Scientist: How does a binder grip a site crowded with carboxylates but interspersed with exposed phenylalanines and leucines? That is the problem posed by endoribonuclease YbeY from Actinomycetota.

The target sequence is: MLVCIDNRSGEQLPEEELEELALFVLQDQDAPENLELSLSFVTADEIRQLNFDFRGKDAATDVLSFECDDLADAELNVLKPEVFLLGDIVIAPSIARQHALDFGSTLKQELFLIETHGILHLLGYDHLVDADAEAMEAQEDRLLAAWAQYLNKKADG

The starting minibinder, of 71 residues, is: RRRLRRGRATVIFGFPTRDGDRLFRSIRLGRSDFSDEEVDRVFDEVEAYARRKYADLLPDDPDAPIHLTLR

Predicted complex (target, then binder):
């Protein structure tokens, strides 16, 4: 499994933990070993433009997810013979920070939540779980609790 | 290096569907060093692909726009 992180937000982020969380969620969900995920951190202005261009909403949001289509085209130099391309998750840390303040949590906790949410959304909408919001929230809660336990064990180790 | 931070370029495309919803998807390209002329060709190929694959979801207007961006 490969998680590609691109931090264009201009902020210092816990990128190693964010990559590790993505792998933790994907492994818990029995994702194939040839899976690739793109995870981008961008400015509020950039995500606002994406939200307008693709959702018709001229507003910043904390996260956008894009399912990946497979296009085999040698002219475009697209290389995907045996890779399962899950999709692209785009996060605005400045918006997540504001939400963390509103909810009384930390930026790191909020980033863990919206990353987990984005991954489950890309996995669940296709064929893994019914699109029931309560079922998805239960999975998020379980995964974040297991993640917190994992971090505690790692720190004790 | 187990993690590659240098990304391949990505095209995001999207359009309003005939049923009043919206569809958007991404395509990961094999490299990141496209010239402006190459980007124009990539956009033409992605648009042609989208019009073939999603013909049933596109509006009946053959000139209905597909939005494209490179990141």
């Amino acid at each position: 499994m490969l998680v590609c992180i691109d931090n264009r937000s201009g902020e210092q982020l816990p990128e190693e933990e964010l990559e590790e969380l993505a792998l933790f969620v994907l492994q818990d969900q029995d994702a194939p070993e040839n899976l690739e995920l793109s995870l981008s951190f961008v400015t509020a202005d950039e995500i606002r433009q994406l939200n307008f261009d693709f959702r018709g909403k001229d507003a910043a949001t904390d996260v956008l997810s894009f399912e990946c289509d497979d296009l085999a085209d040698a002219e475009l130099n697209v290389l995907k013979p045996e890779v399962f391309l899950l999709g692209d998750i785009v996060i605005a840390p400045s918006i997540a920070r504001q939400h963390a303040l509103d909810f009384g949590s930390t930026l790191k906790q909020e980033l863990f939540l919206i990353e987990t949410h984005g991954i489950l959304h890309l996995l669940g909408y296709d064929h893994l779980v019914d699109a029931d919001a309560e079922a998805m929230e239960a999975q998020e809660d379980r995964l974040l609790a297991a993640w917190a336990q994992y971090l505690n064990k790692k720190a004790d180790g | 290096r187990r993690r590659l931070r240098r990304g391949r370029a990505t095209v995001i495309f999207g359009f309003p569907t005939r049923d009043g919803d919206r569809l958007f998807r991404s395509i990961r390209l094999g490299r990141s060093d496209f010239s402006d002329e190459e980007v124009d060709r990539v956009f033409d190929e992605v648009e042609a692909y989208a019009r073939r694959k999603y013909a049933d979801l596109l509006p009946d207007d053959p000139d209905a726009p597909i939005h494209l961006t490179l990141r």

Colleague: Every structure and outcome here is computed, and none comes from an experiment. At the start, the binder's second strand pairs with the backbone of target Glu67 and Asp69, while its first and third strands and its helix add side-chain contacts.

Scientist: What does R22Y+Y49F do?

Colleague: It scores below the starting design. Binder Arg22, on the second strand, lies against target Phe54 and Arg55 and hydrogen-bonds to the Phe54 backbone, while Tyr49 on the helix bonds to target Asp69. Losing those polar groups may matter, but the variant has no reliably modelled position.

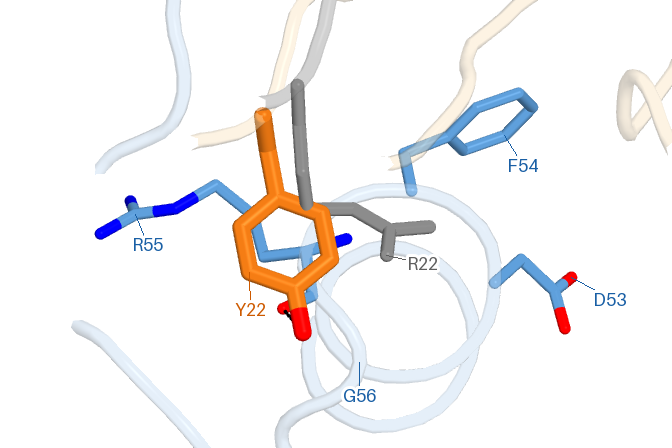
R22Y beside target Phe54 and Arg55, with the old side chain gray, the new one orange and target residues blue. The close-ups each come from a single predicted structure, whose polar contacts are dashed; only those that persist from model to model count as bonds in the text.

Scientist: And L4F+V46E?

Colleague: Predicted binding is reduced, and the docking becomes uncertain. Binder Leu4, in a loop, has no lasting contact, and Val46 on the helix only grazes target Leu71, so the contacts explain little.

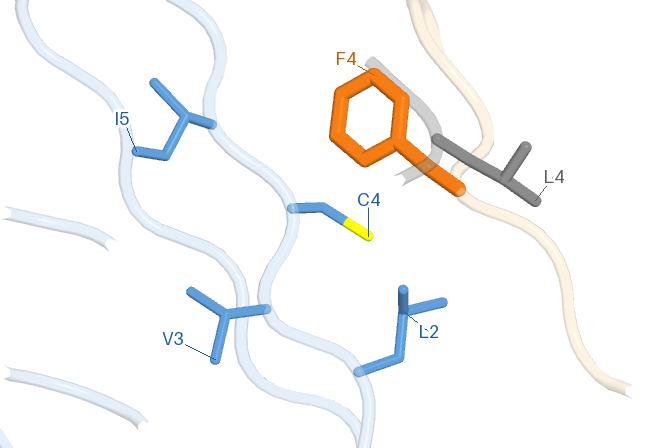
L4F with target Leu2, Val3, Cys4 and Ile5.

Scientist: What about R3Y+H67Y?

Colleague: The pair is predicted to be deleterious. Binder loop residue Arg3 only brushes the target, but His67, on the third strand, hydrogen-bonds to target Asp53 and rests on Phe54. Tyrosine may be too long there, though no dependable structure shows it.

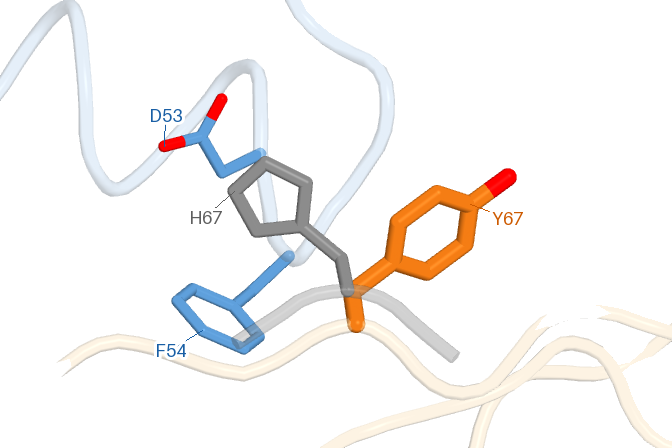
H67Y beside target Asp53 and Phe54.

Scientist: How does R22L+R31N fare?

Colleague: It scores below the start, with no clear binding arrangement. Leucine cannot reproduce binder Arg22's hydrogen bond to the target backbone, a plausible cost. Binder loop residue Arg31, which skims target Asn77, changes too, so neither is isolated.

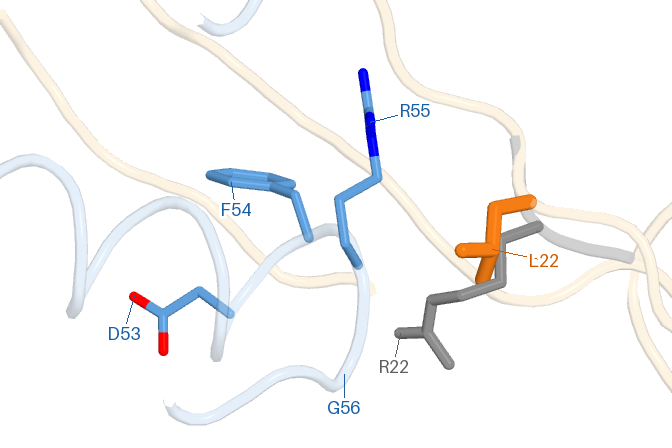
R22L near target Phe54 and Arg55.

Scientist: And R25Y alone?

Colleague: Predicted binding is reduced. Binder Arg25, on the second strand, forms salt bridges with target Glu67 and Asp69. Tyrosine's placement is uncertain, but losing a positive charge beside these acids is a likely cause.

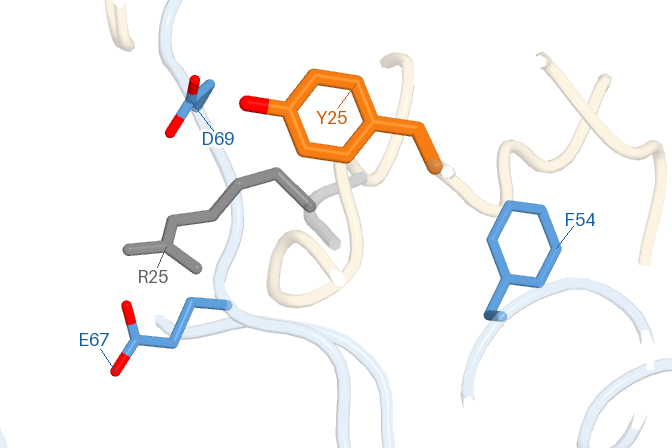
R25Y, laid onto the earlier design's pose, with target Glu67 and Asp69.

Scientist: What comes of G14Q+F24L?

Colleague: It is predicted to be deleterious, and yields no trustworthy complex. Binder Gly14, on the first strand, just reaches target Phe54, while Phe24, on the second, nestles against target Phe54, Arg55 and Phe66. Either added bulk or altered packing could be responsible.

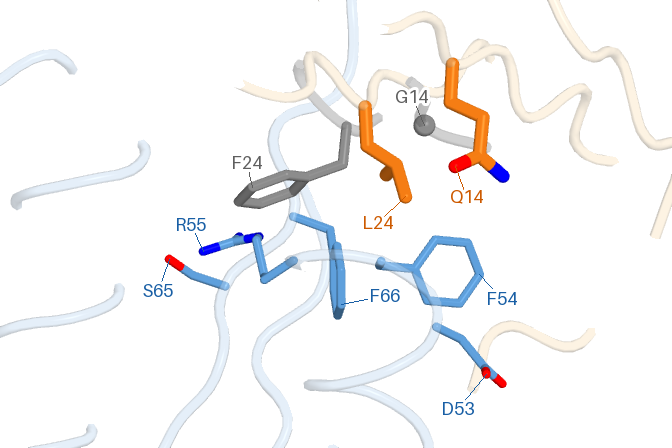
F24L and G14Q with target Phe54, Arg55 and Phe66.

Scientist: What about F24N+H67K?

Colleague: This scores above the start and becomes the best design so far. Binder Asn24 still touches target Phe54 and Phe66 and adds a hydrogen bond to the Phe54 backbone. Binder Lys67 replaces histidine's hydrogen bond to target Asp53 with a salt bridge. Either could help by adding polar attraction beside the rings. Elsewhere, binder Leu29 gains contact with target Leu79, while binder Arg25 loses its bridge to target Asp69.

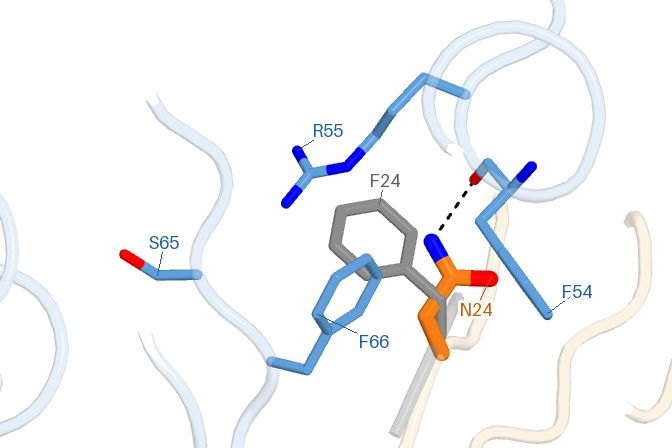
F24N among target Phe54, Arg55 and Phe66.

Scientist: Building on that, what does R2E+K67L do?

Colleague: Predicted binding is reduced. Binder loop position 2 has no steady partner either way. Binder Leu67 still lies against target Asp53 and Phe54 but cannot form the salt bridge, which may account for the decline.

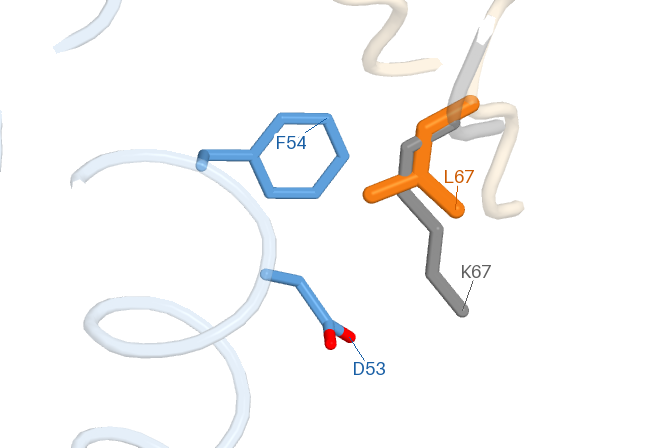
K67L beside target Asp53 and Phe54.

Scientist: And T10S+G30R?

Colleague: Predicted binding is improved, and both changes carry forward. On the first strand, Ser10 hydrogen-bonds to target Asp88, which threonine merely leans on. On the second, Arg30 contacts target Val78, replacing glycine's backbone bond to target Lys80. The new hydrogen bond or the extra positive charge could suit this acidic surface.

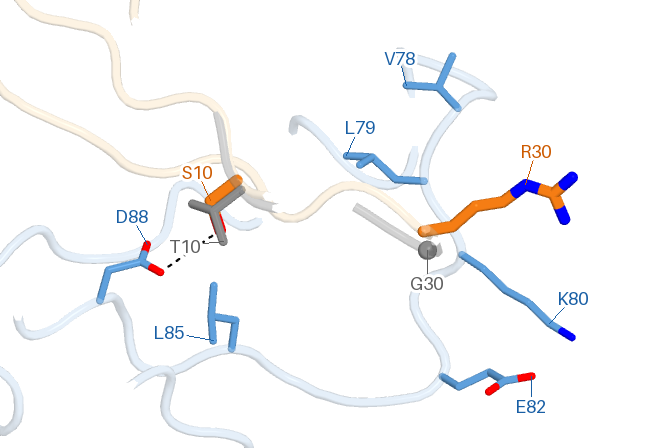
G30R and T10S with target Val78, Lys80, Glu82 and Asp88.

Scientist: How does N24L+K53Y compare?

Colleague: It scores far below the best design so far and cannot be placed reliably. Leucine lacks the amide that links binder Asn24 to the target backbone, and tyrosine lacks the charge that pairs Lys53, on the binder's helix, with target Asp69. Both losses may contribute.

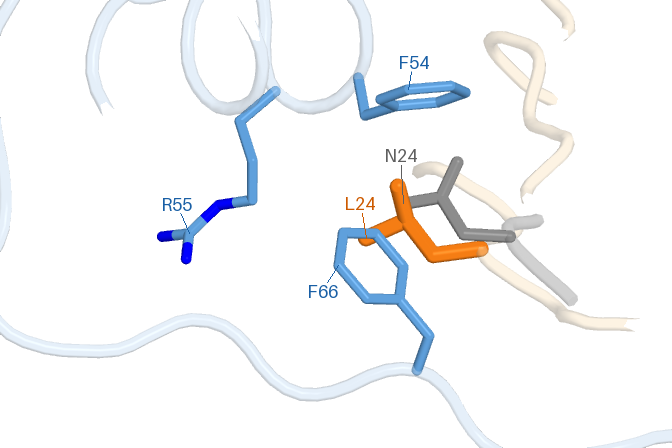
N24L near target Phe54, Arg55 and Phe66.

Scientist: And N24L+K67P?

Colleague: Predicted binding is greatly reduced, again without a credible complex. Binder Asn24's amide goes, along with Lys67's bridge to target Asp53. Proline, lacking a backbone NH, may also distort the third strand. Both rounds cast suspicion on Leu24, but neither tests it alone.

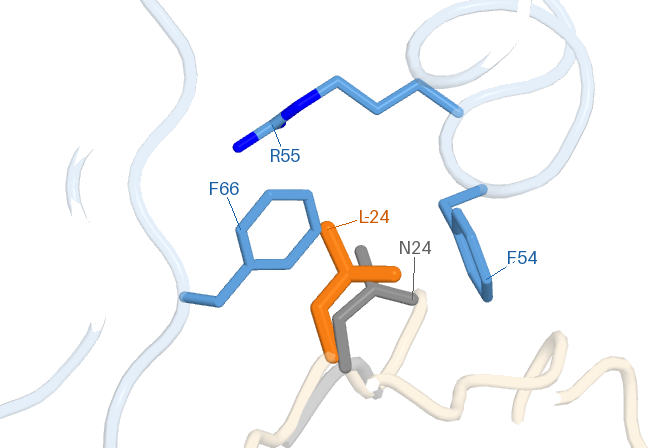
N24L with target Phe54, Arg55 and Phe66.

Scientist: What does R22H do alone?

Colleague: It is predicted to be deleterious. Binder His22 stays against target Phe54 and Arg55 but lacks arginine's bond to the Phe54 backbone, perhaps because its reach is shorter.

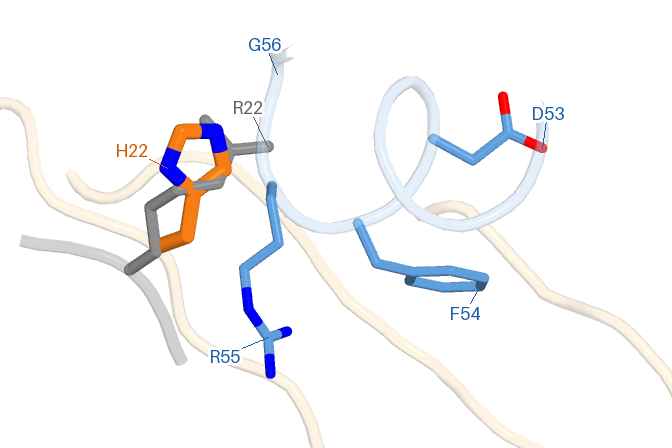
R22H beside target Phe54 and Arg55.

Scientist: What about R71I?

Colleague: Predicted binding is greatly improved, so the change is kept. Binder Arg71, ending the third strand, bonds to target Ser40 and bridges to Asp88, but also sits near the target's own Arg8. Isoleucine simply rests against target Asp88. Relief of repulsion between the arginines probably outweighs the lost polar contacts. Binder Ile27 and Tyr49 also gain contacts with target Leu71 and Ala74, respectively.

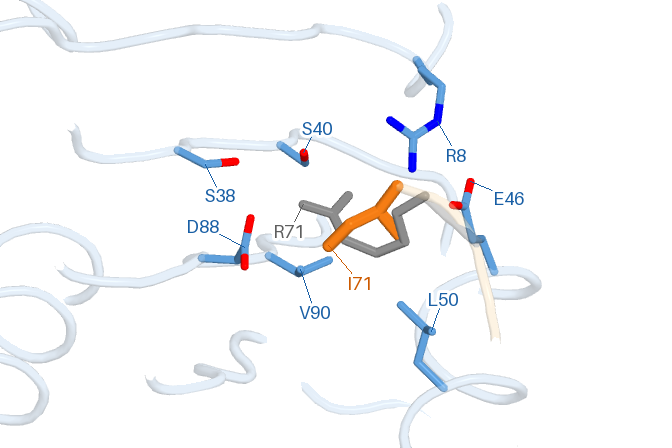
R71I with target Arg8, Ser40 and Asp88.

Scientist: And R5E+I71R?

Colleague: That scores below the best design so far. Binder loop position 5 has no persistent contact before or after. The restored binder Arg71 bonds to target Ser40 and bridges to Glu46, yet again approaches target Arg8, which fits the repulsion explanation.

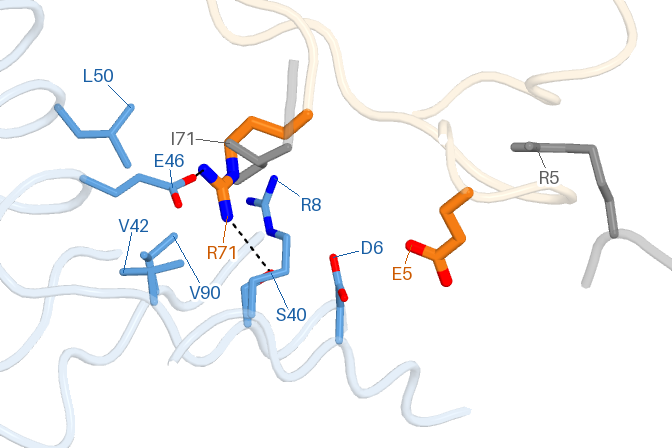
I71R and R5E with target Arg8, Ser40 and Glu46.

Scientist: How does N24H fare?

Colleague: Predicted binding is reduced. Binder His24 spreads across target Phe54, Arg55 and Phe66 but gives up asparagine's bond to the Phe54 backbone, and binder Arg22 loses its bonds to the target backbone too. Hydrogen bonding here seems worth more than broader packing.

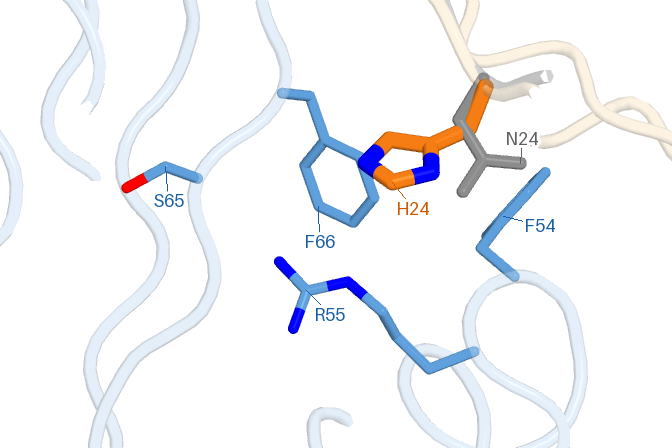
N24H among target Phe54, Arg55 and Phe66.

Scientist: What comes of R8L+R22K?

Colleague: The pair is predicted to be deleterious. The binder's Arg8, on the first strand, bridges to target Glu36 and Glu82, whereas leucine only grazes target Cys4 and Glu36. Binder Lys22 still touches target Arg55 but loses the bonds to the Asp53 and Phe54 backbone. Either loss could matter.

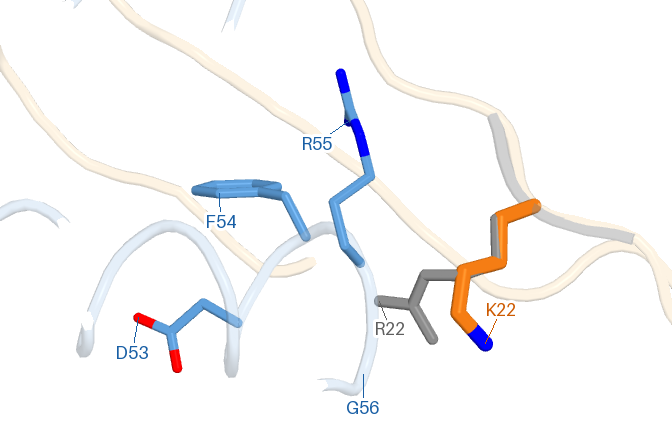
R22K near target Asp53, Phe54 and Arg55.

Scientist: And R22H, now that the binder carries Ile71?

Colleague: Predicted binding is essentially unchanged, and Arg22 stays. Binder His22 lies against target Phe54 and Arg55 without arginine's bonds to the backbone, so those appear dispensable in this setting. The contacts don't explain the difference from the earlier round.

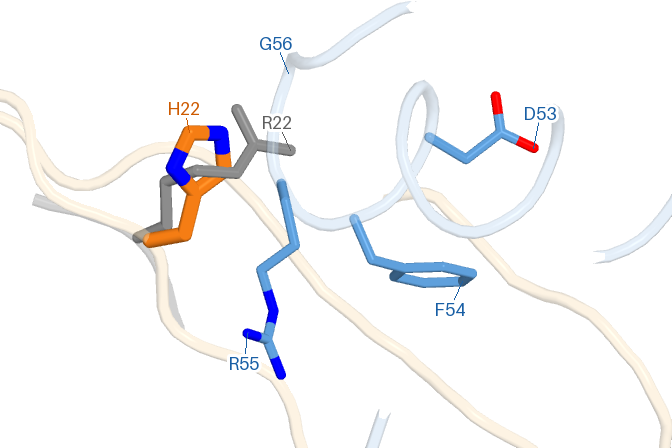
R22H with target Asp53, Phe54 and Arg55.

Scientist: What about R8D+E45A?

Colleague: It scores far below the best design so far. Binder Asp8 puts a negative charge beside target Glu36, where arginine forms a salt bridge. On the helix, Glu45 lies against target Leu76 and Leu79 and bonds to the backbone of Asn77 and Val78, while alanine scarcely reaches Leu76. Repulsion and a looser hold on that loop may both contribute.

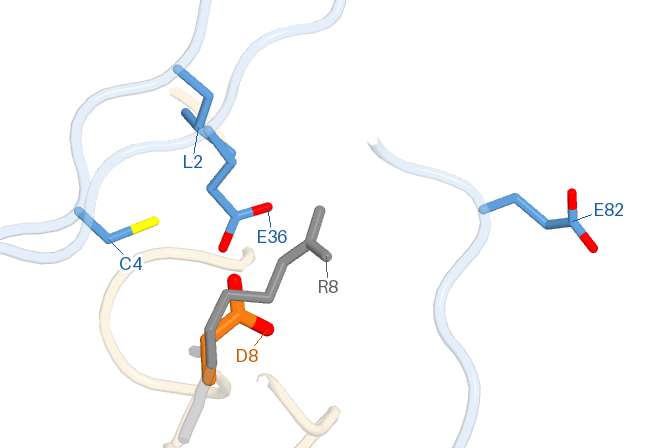
R8D near target Glu36 and Glu82.

Scientist: Which design is best overall?

Colleague: The one carrying T10S+F24N+G30R+H67K+R71I. It scores far above the start, and its interface is predicted with confidence.

Its sequence is: RRRLRRGRASVIFGFPTRDGDRLNRSIRLRRSDFSDEEVDRVFDEVEAYARRKYADLLPDDPDAPIKLTLI

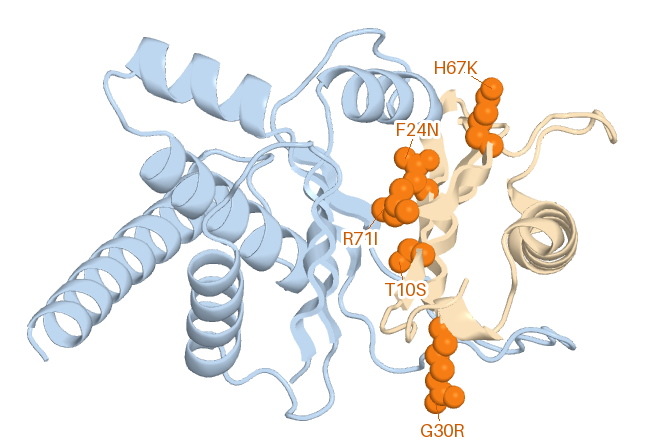
The whole final complex, with the target pale blue, the binder pale orange and side chains that differ from the start as orange spheres.

Scientist: So what does this target want from a binder?

Colleague: The predictions favor a strand paired with the target backbone through binder Ser26, surrounded by positive charges that meet particular acids. Binder Arg8, Arg25, Arg28 and Arg30 share target Glu36, Glu67, Glu82 and Asp88, while binder Lys53 meets target Asp69 and Asp70. Binder Ile12 covers target Phe54 and Phe66, and binder Ile27, Leu29, Glu45 and Tyr49 hold the target's leucine-bearing loop, though none of these packing residues is tested alone.

They also favor compact hydrogen-bonding side chains at binder positions 10 and 24 and lysine at 67, each gained as part of a pair. Arginine is the safest choice at binder position 22, with histidine tolerated in one setting. They disfavor leucine or histidine replacing Asn24, an acid facing target Glu36, and removing the charge at binder position 25. Most clearly, they favor nonpolar isoleucine over arginine at binder position 71, where even this acidic target presents a positive charge of its own.